# Reading a minibinder's interface with prefoldin subunit 5 alpha

A tyrosine on a strand, beside methionine-bearing helices, marks this site on Blastocystis prefoldin subunit 5 alpha. All structures and binding changes here are computed rather than measured.

Target: MSTASSTAKVINLTDYSLPQLENLLQTLLAQREQAVSMLNTMKDTNEKAEKAMEALKCMKPGNENKDVLIPVSANIMVPGKVENVDHVYVSIGANYVVEKTVDDANQFFSKQKTMLDASIKSVRSQAMSLEDQLYPVRKMIEIRKLQQQQQQASAK

Starting 89-residue minibinder: GKRLLFAARLMAQNFGGDDDISELFDKLISEFSKIIESVDDDDDEEVKKQAIKAIRNLPADFAKEHDDEDAVETAAFPLELLKQLIQKQ

Predicted structure:
């Protein structure tokens, strides 16, 4: 949504033809789909952050060189050992991996979760606003179709 | 086309206000506009490909411009989310 829609302009839908209304409907549906997809991506990322913080609990002095299973994909794990429990390498996105202490990594994921929780709330509100815009467009399409039916009946 | 710009603006609205990253998103939206103008509207895969390429290089370039390694970490996460959103389209 452009920032101009924060004071959304009132559009008189009665001025739109049926093809114009159907085009507007498709645009709004696509925008709602993107907002929902973004919500799902943010929720998945929050879940990964929670799982990462849970995994970090195993990074303590008594666990150096213990055998662990290292996931290389969602369903494949390889055996390994944790040689250094004081530092981790965190994937922060865009193919960047940064070395952090365990405490710094926990702070990173906690901050990420807080930011995502706020963003999820904002995007959910925007998705609801798009739904509110869809309702009158659908009602006007229904009205235009009834008007067509009345015109065809009168011609017979 | 319009889906790409909407996704980028949605990300900028939710992440650009927390730091000095708004300039990065402004540059990205400008680059996405150029991609949309230069690529056939029917070629969604080429639009996605060029958009992801634009996202790939920006964190390092931005960090060099601002002489700030922390900018890479700050920008990388929001850009990764945008990349994932584009790839799901």
């Amino acid at each position: 949504m452009s920032t101009a829609s924060s004071t959304a302009k009132v559009i008189n839908l009665t001025d739109y033809s049926l093809p114009q209304l159907e085009n507007l409907l498709q645009t709004l549906l696509a925008q709602r789909e993107q907002a929902v997809s973004m919500l799902n991506t943010m929720k998945d990322t929050n879940e990964k952050a929670e799982k990462a913080m849970e995994a970090l609990k195993c990074m303590k002095p008594g666990n150096e060189n213990k055998d662990v299973l290292i996931p290389v994909s969602a369903n494949i794990m390889v055996p390994g050992k944790v040689e250094n429990v004081d530092h981790v390498y965190v994937s922060i996105g865009a193919n960047y991996v940064v070395e952090k202490t365990v405490d710094d990594a926990n702070q990173f994921f906690s901050k990420q979760k807080t930011m995502l929780d706020a963003s999820i709330k904002s995007v959910r509100s925007q998705a609801m606003s798009l739904e509110d815009q869809l309702y009158p467009v659908r009602k006007m399409i229904e009205i235009r179709k009834l008007q067509q039916q009345q015109q065809q009946a009168s011609a017979k | 086309g319009k889906r790409l710009l909407f996704a980028a603006r949605l990300m900028a609205q939710n992440f650009g206000g927390d730091d000095d990253i708004s300039e990065l998103f402004d540059k990205l939206i400008s680059e996405f506009s150029k991609i949309i103008e230069s690529v056939d509207d029917d070629d969604d895969e080429e639009v996605k490909k060029q958009a992801i390429k634009a996202i790939r290089n920006l964190p390092a370039d931005f960090a060099k411009e601002h002489d700030d390694e922390d900018a890479v970490e700050t920008a990388a996460f929001p850009l990764e989310l945008l990349k994932q959103l584009i790839q799901k389209q």

Each variant is made from the parent, the best design so far, and its mutations carry forward only if it improves on that parent. Residues belong to the binder unless marked as the target's.

## L10R and F77N

Problem: True or false: L10R with F77N changes predicted binding very little.

Solution: False; predicted binding deteriorates. In the parent, Leu10 lies against target Met38, and Phe77 against target Thr45, Gln112, Met115 and Leu116. The variant cannot be placed reliably. Polar replacements probably suit these greasy surfaces poorly, though either could be responsible.

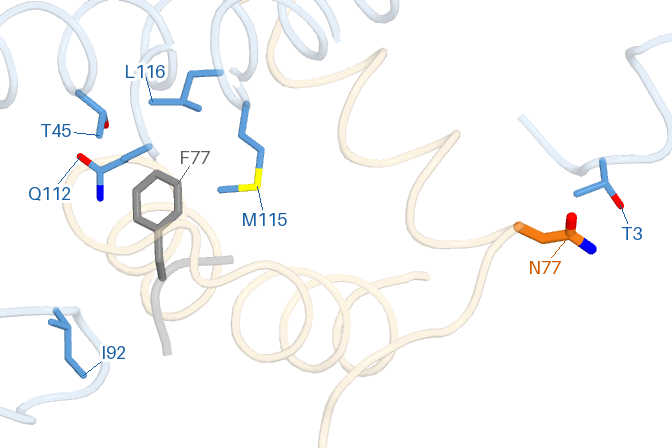
F77N laid onto the parent's pose near target Thr45, Gln112, Met115 and Leu116, with the old side chain gray, the new orange and target residues blue. Throughout, dashed lines are the polar contacts of just the one model drawn; only those that persist from model to model count as bonds in the text.

## Q13R and K88A

Problem: Is binding predicted to be better with Q13R and K88A?

Solution: No, about the same. Arg13 hydrogen-bonds to target Gln126, which Gln13 only grazes, while Ala88 gives up lysine's hydrogen bond to target Thr41. Gain and loss may cancel.

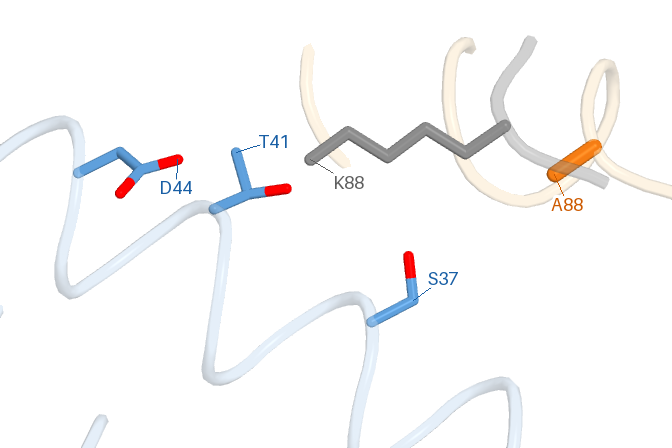
K88A near target Ser37, Thr41 and Asp44.

## D42S and A76G

Problem: Suppose you might order the D42S, A76G variant. Is its modelled binding better or worse than the parent's?

Solution: Neither, it is about the same. Loop position 42 makes no lasting target contact either way. Gly76 loosens alanine's packing against target Ile92 and Gly93, perhaps offset by new contacts from binder helix 1.

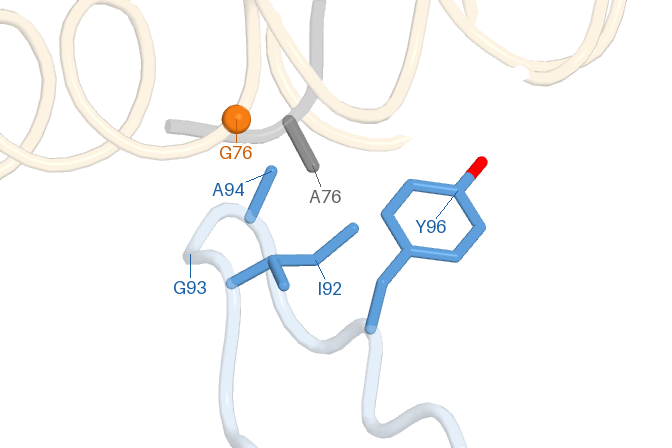
A76G beside target Ile92, Gly93 and Ala94.

## L81G and K83R

Problem: Does the L81G, K83R variant retain less predicted affinity than the parent?

Solution: Yes, it retains less. The parent's Leu81 only brushes target Thr41, Thr45 and Leu116, as Lys83 does target Asn95. These light contacts explain little, and the variant's placement is uncertain. Glycine may destabilize binder helix 4.

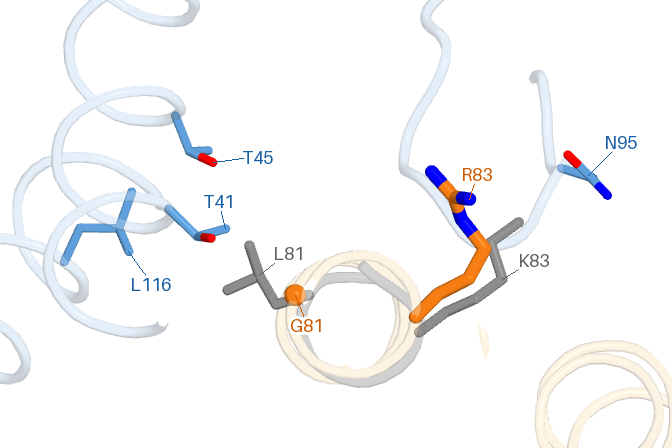
L81G and K83R with target Thr41, Thr45, Asn95 and Leu116.

## L10M

Problem: Would L10M hurt the binder's modelled grip?

Solution: No, binding is expected to hold steady. Methionine preserves leucine's hydrophobic contact with target Met38 and reaches target Ala35, while Gln84 loses its packing against target Thr41.

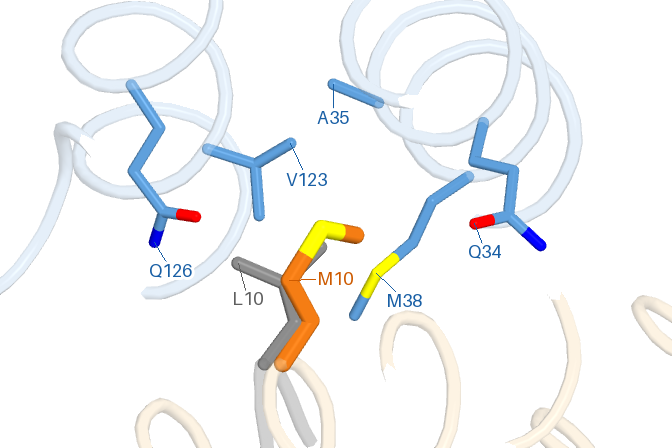
L10M beside target Ala35 and Met38.

## R3M and K83R

Problem: True or false: R3M with K83R leaves predicted binding nearly unchanged.

Solution: True. Met3 trades arginine's salt bridge to target Glu33 for packing against target Ala30, Gln31 and Gln34, possibly an even exchange. Arg83 loses only a faint contact with target Asn95.

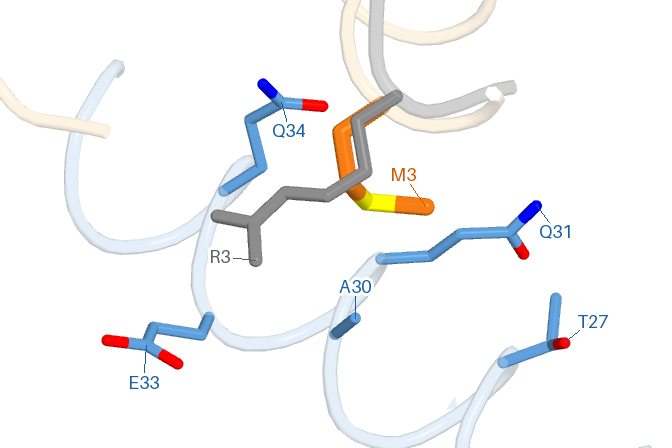
R3M among target Ala30, Gln31, Glu33 and Gln34.

## A7L and L10I

Problem: Do A7L and L10I give better computed binding?

Solution: No, about the same. Leu7 rests against target Gln34, which alanine hardly reaches, and Ile10 keeps the contact with target Met38. Position 10 seems to tolerate several hydrophobic shapes.

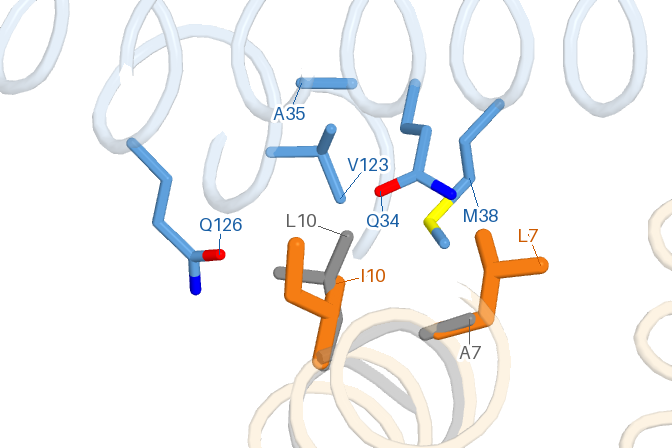
A7L and L10I near target Gln34, Ala35 and Met38.

## N14Q and V72Y

Problem: Before ordering the N14Q, V72Y variant, should you expect better or worse binding?

Solution: Neither; the prediction is about the same. The longer Gln14 keeps the hydrogen bond to target Ser122 and adds one to target Ser119. Tyr72, like valine, leans on target Tyr96. Extra contacts do not guarantee improvement.

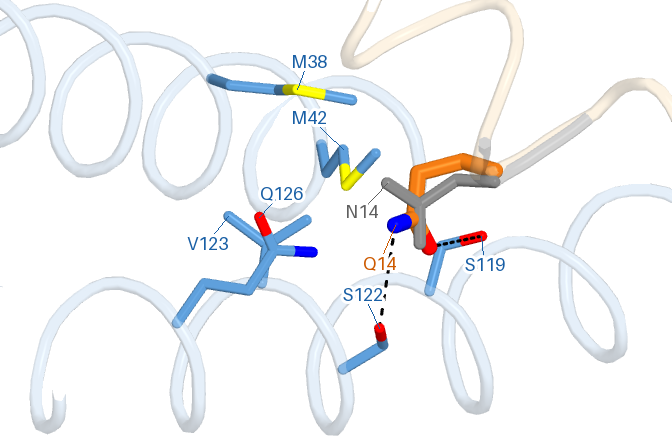
N14Q near target Met38, Ser119, Ser122 and Val123.

## L4E, E80L and Q89D

Problem: Does the L4E, E80L, Q89D variant keep less computed affinity than the parent?

Solution: Yes, it keeps less, and no dependable bound arrangement emerges. Leucine's side chain cannot replace Glu80's hydrogen bond to the backbone of target Ala94. The other mutations put acids at positions that skim target Gln34. Any of these could contribute.

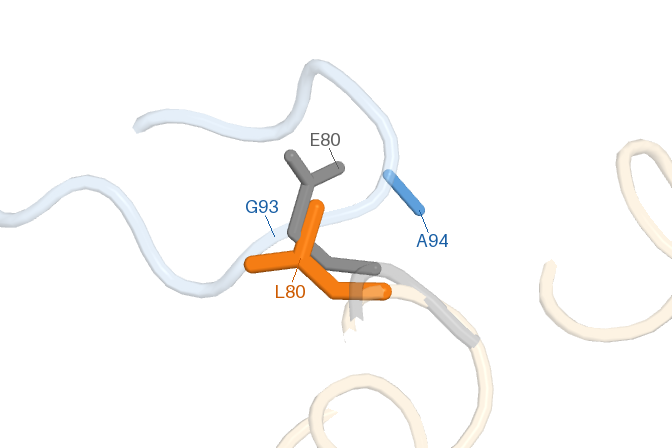
E80L beside target Gly93 and Ala94.

## D42S, P59Y and L85V

Problem: Would D42S, P59Y and L85V weaken the predicted grip?

Solution: No, they improve it, and this variant becomes the parent. Tyr59 meets target Ala94, whereas proline meets target Tyr96. Val85 keeps target Met38 and exchanges target Ser37 for Thr41. Ser42 has no stable target contact, so repacking is the likelier cause, though no mutation is isolated.

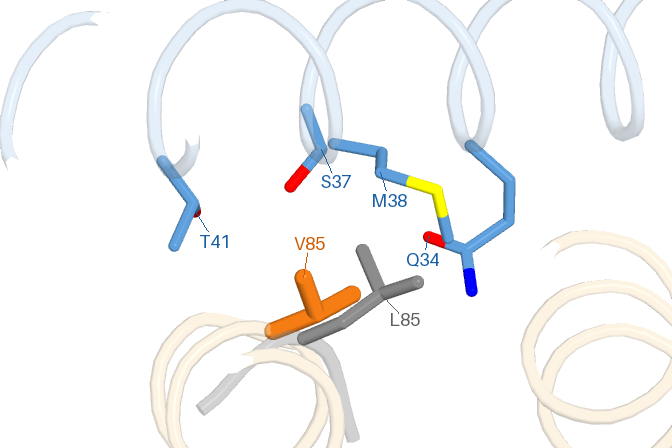
L85V near target Ser37, Met38 and Thr41.

## R3V

Problem: True or false: against the new parent, R3V changes modelled binding very little.

Solution: True. Valine still lies against target Ala30 and Gln34 but loses the salt bridge to target Glu33, which again appears dispensable.

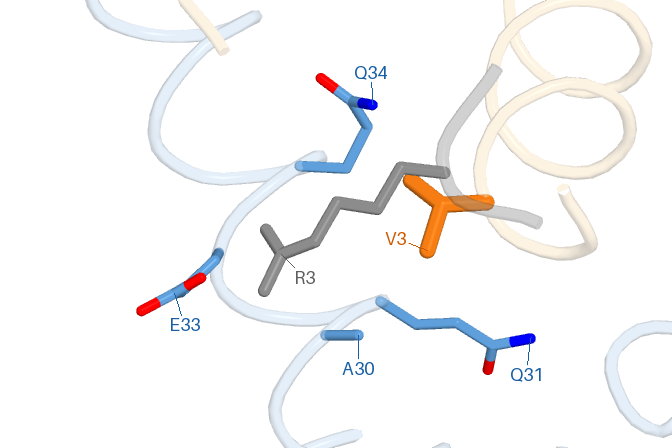
R3V near target Ala30, Glu33 and Gln34.

## N14Q, F77L and L81P

Problem: Is predicted binding better with N14Q, F77L and L81P?

Solution: No, far worse, with no trustworthy placement on the target. In the parent, Asn14 bonds to target Ser122, Phe77 covers the patch around target Met115, and Leu81 contacts target Thr45. Proline, which breaks helical hydrogen bonding, is a plausible but unproven culprit within binder helix 4.

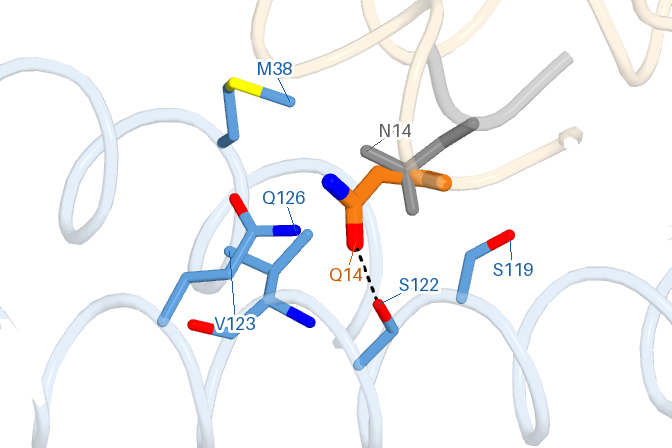
N14Q with target Ser119, Ser122 and Val123.

## K88Q

Problem: You are considering ordering K88Q. Is it predicted to bind better or worse than the parent?

Solution: Neither, about the same. Glutamine retains the hydrogen bond to target Thr41 and drops lysine's salt bridge to target Asp44, suggesting that this charge pair adds little.

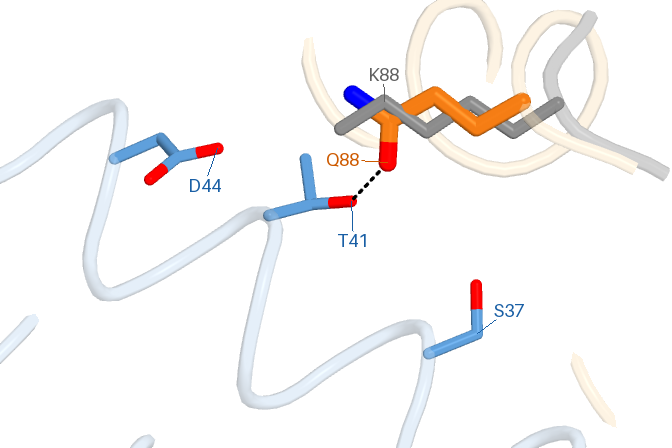
K88Q beside target Thr41 and Asp44.

## R3A, M11R and N14L

Problem: Does the R3A, M11R, N14L variant retain less modelled affinity than the parent?

Solution: Yes, far less, and its bound position is unresolved. Arginine brings charge where Met11 meets target Met38, while the other replacements cannot make side-chain bonds to target Glu33 and Ser122. Since position 3 tolerates other substitutions, positions 11 and 14 are likelier causes.

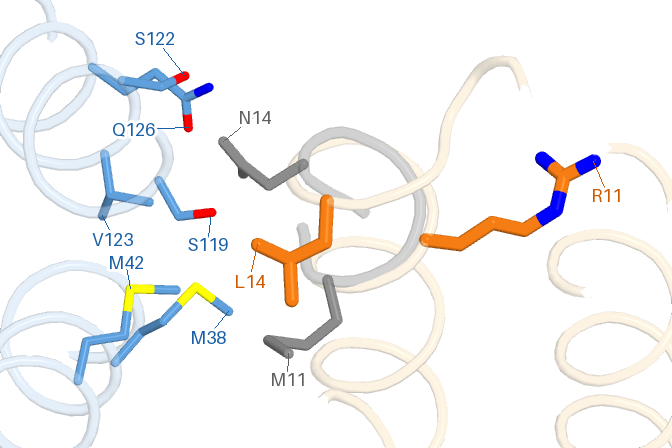
M11R and N14L near target Met38, Met42 and Ser122.

## Q13M, A76W and F77N

Problem: Would Q13M, A76W and F77N hurt the computed grip?

Solution: Yes, predicted binding weakens. Met13 still only grazes target Gln126. Trp76 spreads across target Ile92, Gly93 and Ala94, but Tyr59's packing and Glu80's hydrogen bond at target Ala94 disappear. Asn77 bonds to target Gln112 but loses target Thr45 and Leu116. Crowding or lost hydrophobic packing could be responsible.

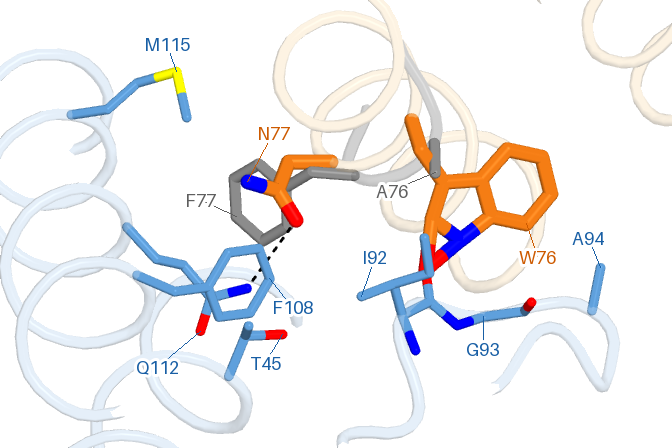
A76W and F77N among target Ile92, Ala94, Gln112 and Met115.

## F6M and E69Y

Problem: True or false: F6M with E69Y makes little difference to predicted binding.

Solution: True. Met6 maintains phenylalanine's contacts with target Gln31 and Gln34 and adds target Ala30, so the ring seems optional. Position 69 stays at the fringe of target Val98.

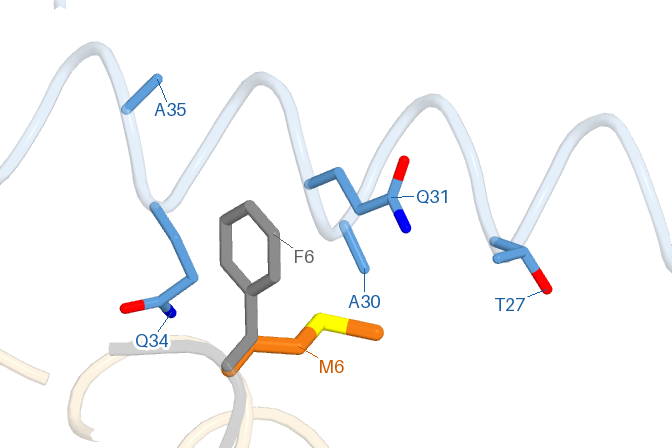
F6M beside target Ala30, Gln31 and Gln34.

## M11L and R56Y

Problem: Is modelled binding better with M11L and R56Y?

Solution: Yes, better, and both carry forward. Leu11 preserves the contact with target Met38. Tyr56 settles against target Ala94 and Asn95, whereas arginine has no lasting target partner. This added loop coverage may explain the gain, though neither mutation is tested alone.

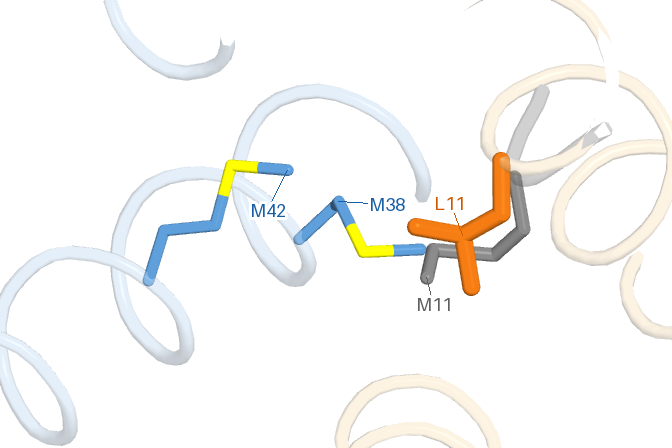
M11L near target Met38 and Met42.

## F77L

Problem: If you order F77L, should you expect better or worse binding than the parent's?

Solution: Better; predicted binding improves greatly, and F77L is kept. Leu77 releases target Thr45 but holds target Gln112, Met115 and Leu116. Thr74 now packs against target Met115, and Leu81 against target Thr41, suggesting that a smaller hydrophobe lets binder helix 4 seat more snugly. This also strengthens the suspicion of L81P in the earlier combination, although the parents differ.

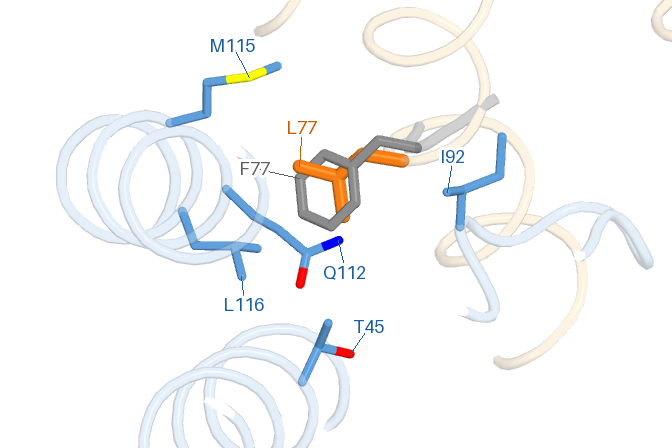
F77L among target Thr45, Gln112, Met115 and Leu116.

## What this target wants

The best design carries M11L, D42S, R56Y, P59Y, F77L and L85V, and is predicted to bind far better than the start.

Final sequence: GKRLLFAARLLAQNFGGDDDISELFDKLISEFSKIIESVDDSDDEEVKKQAIKAIYNLYADFAKEHDDEDAVETAALPLELLKQVIQKQ

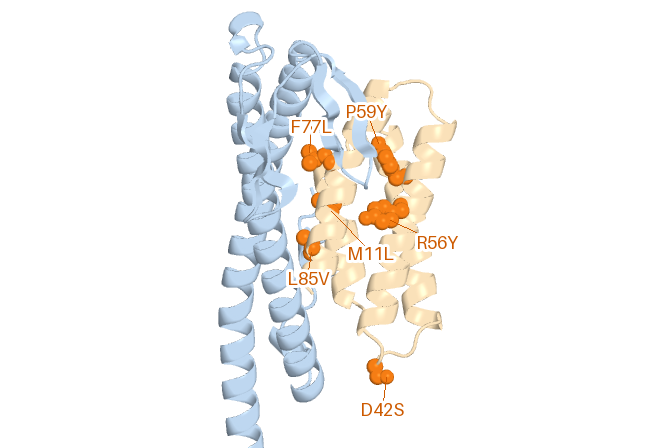
The final complex, with the target pale blue, the binder pale orange and side chains that differ from the start as orange spheres.

The predictions favor a hydrophobic center. The clearest preference is leucine over phenylalanine at binder position 77, facing target Met115 and Leu116. Nonpolar side chains at binder positions 10, 11 and 85 surround target Met38, with Leu81 bridging the target's helices.

At the target's Ala94 loop, the favored design offers Tyr56, Tyr59 and a hydrogen bond from Glu80, with small Ala76 nearby. An amide at binder position 14 suits target Ser122, while positions 3 and 88 can shed their salt bridges at little predicted cost.

The warnings all come from combined mutations, so each is tentative. The predictions disfavor variants with arginine at binder position 10 or 11, leucine at 14 or 80, tryptophan at 76, asparagine at 77, or glycine or proline at 81.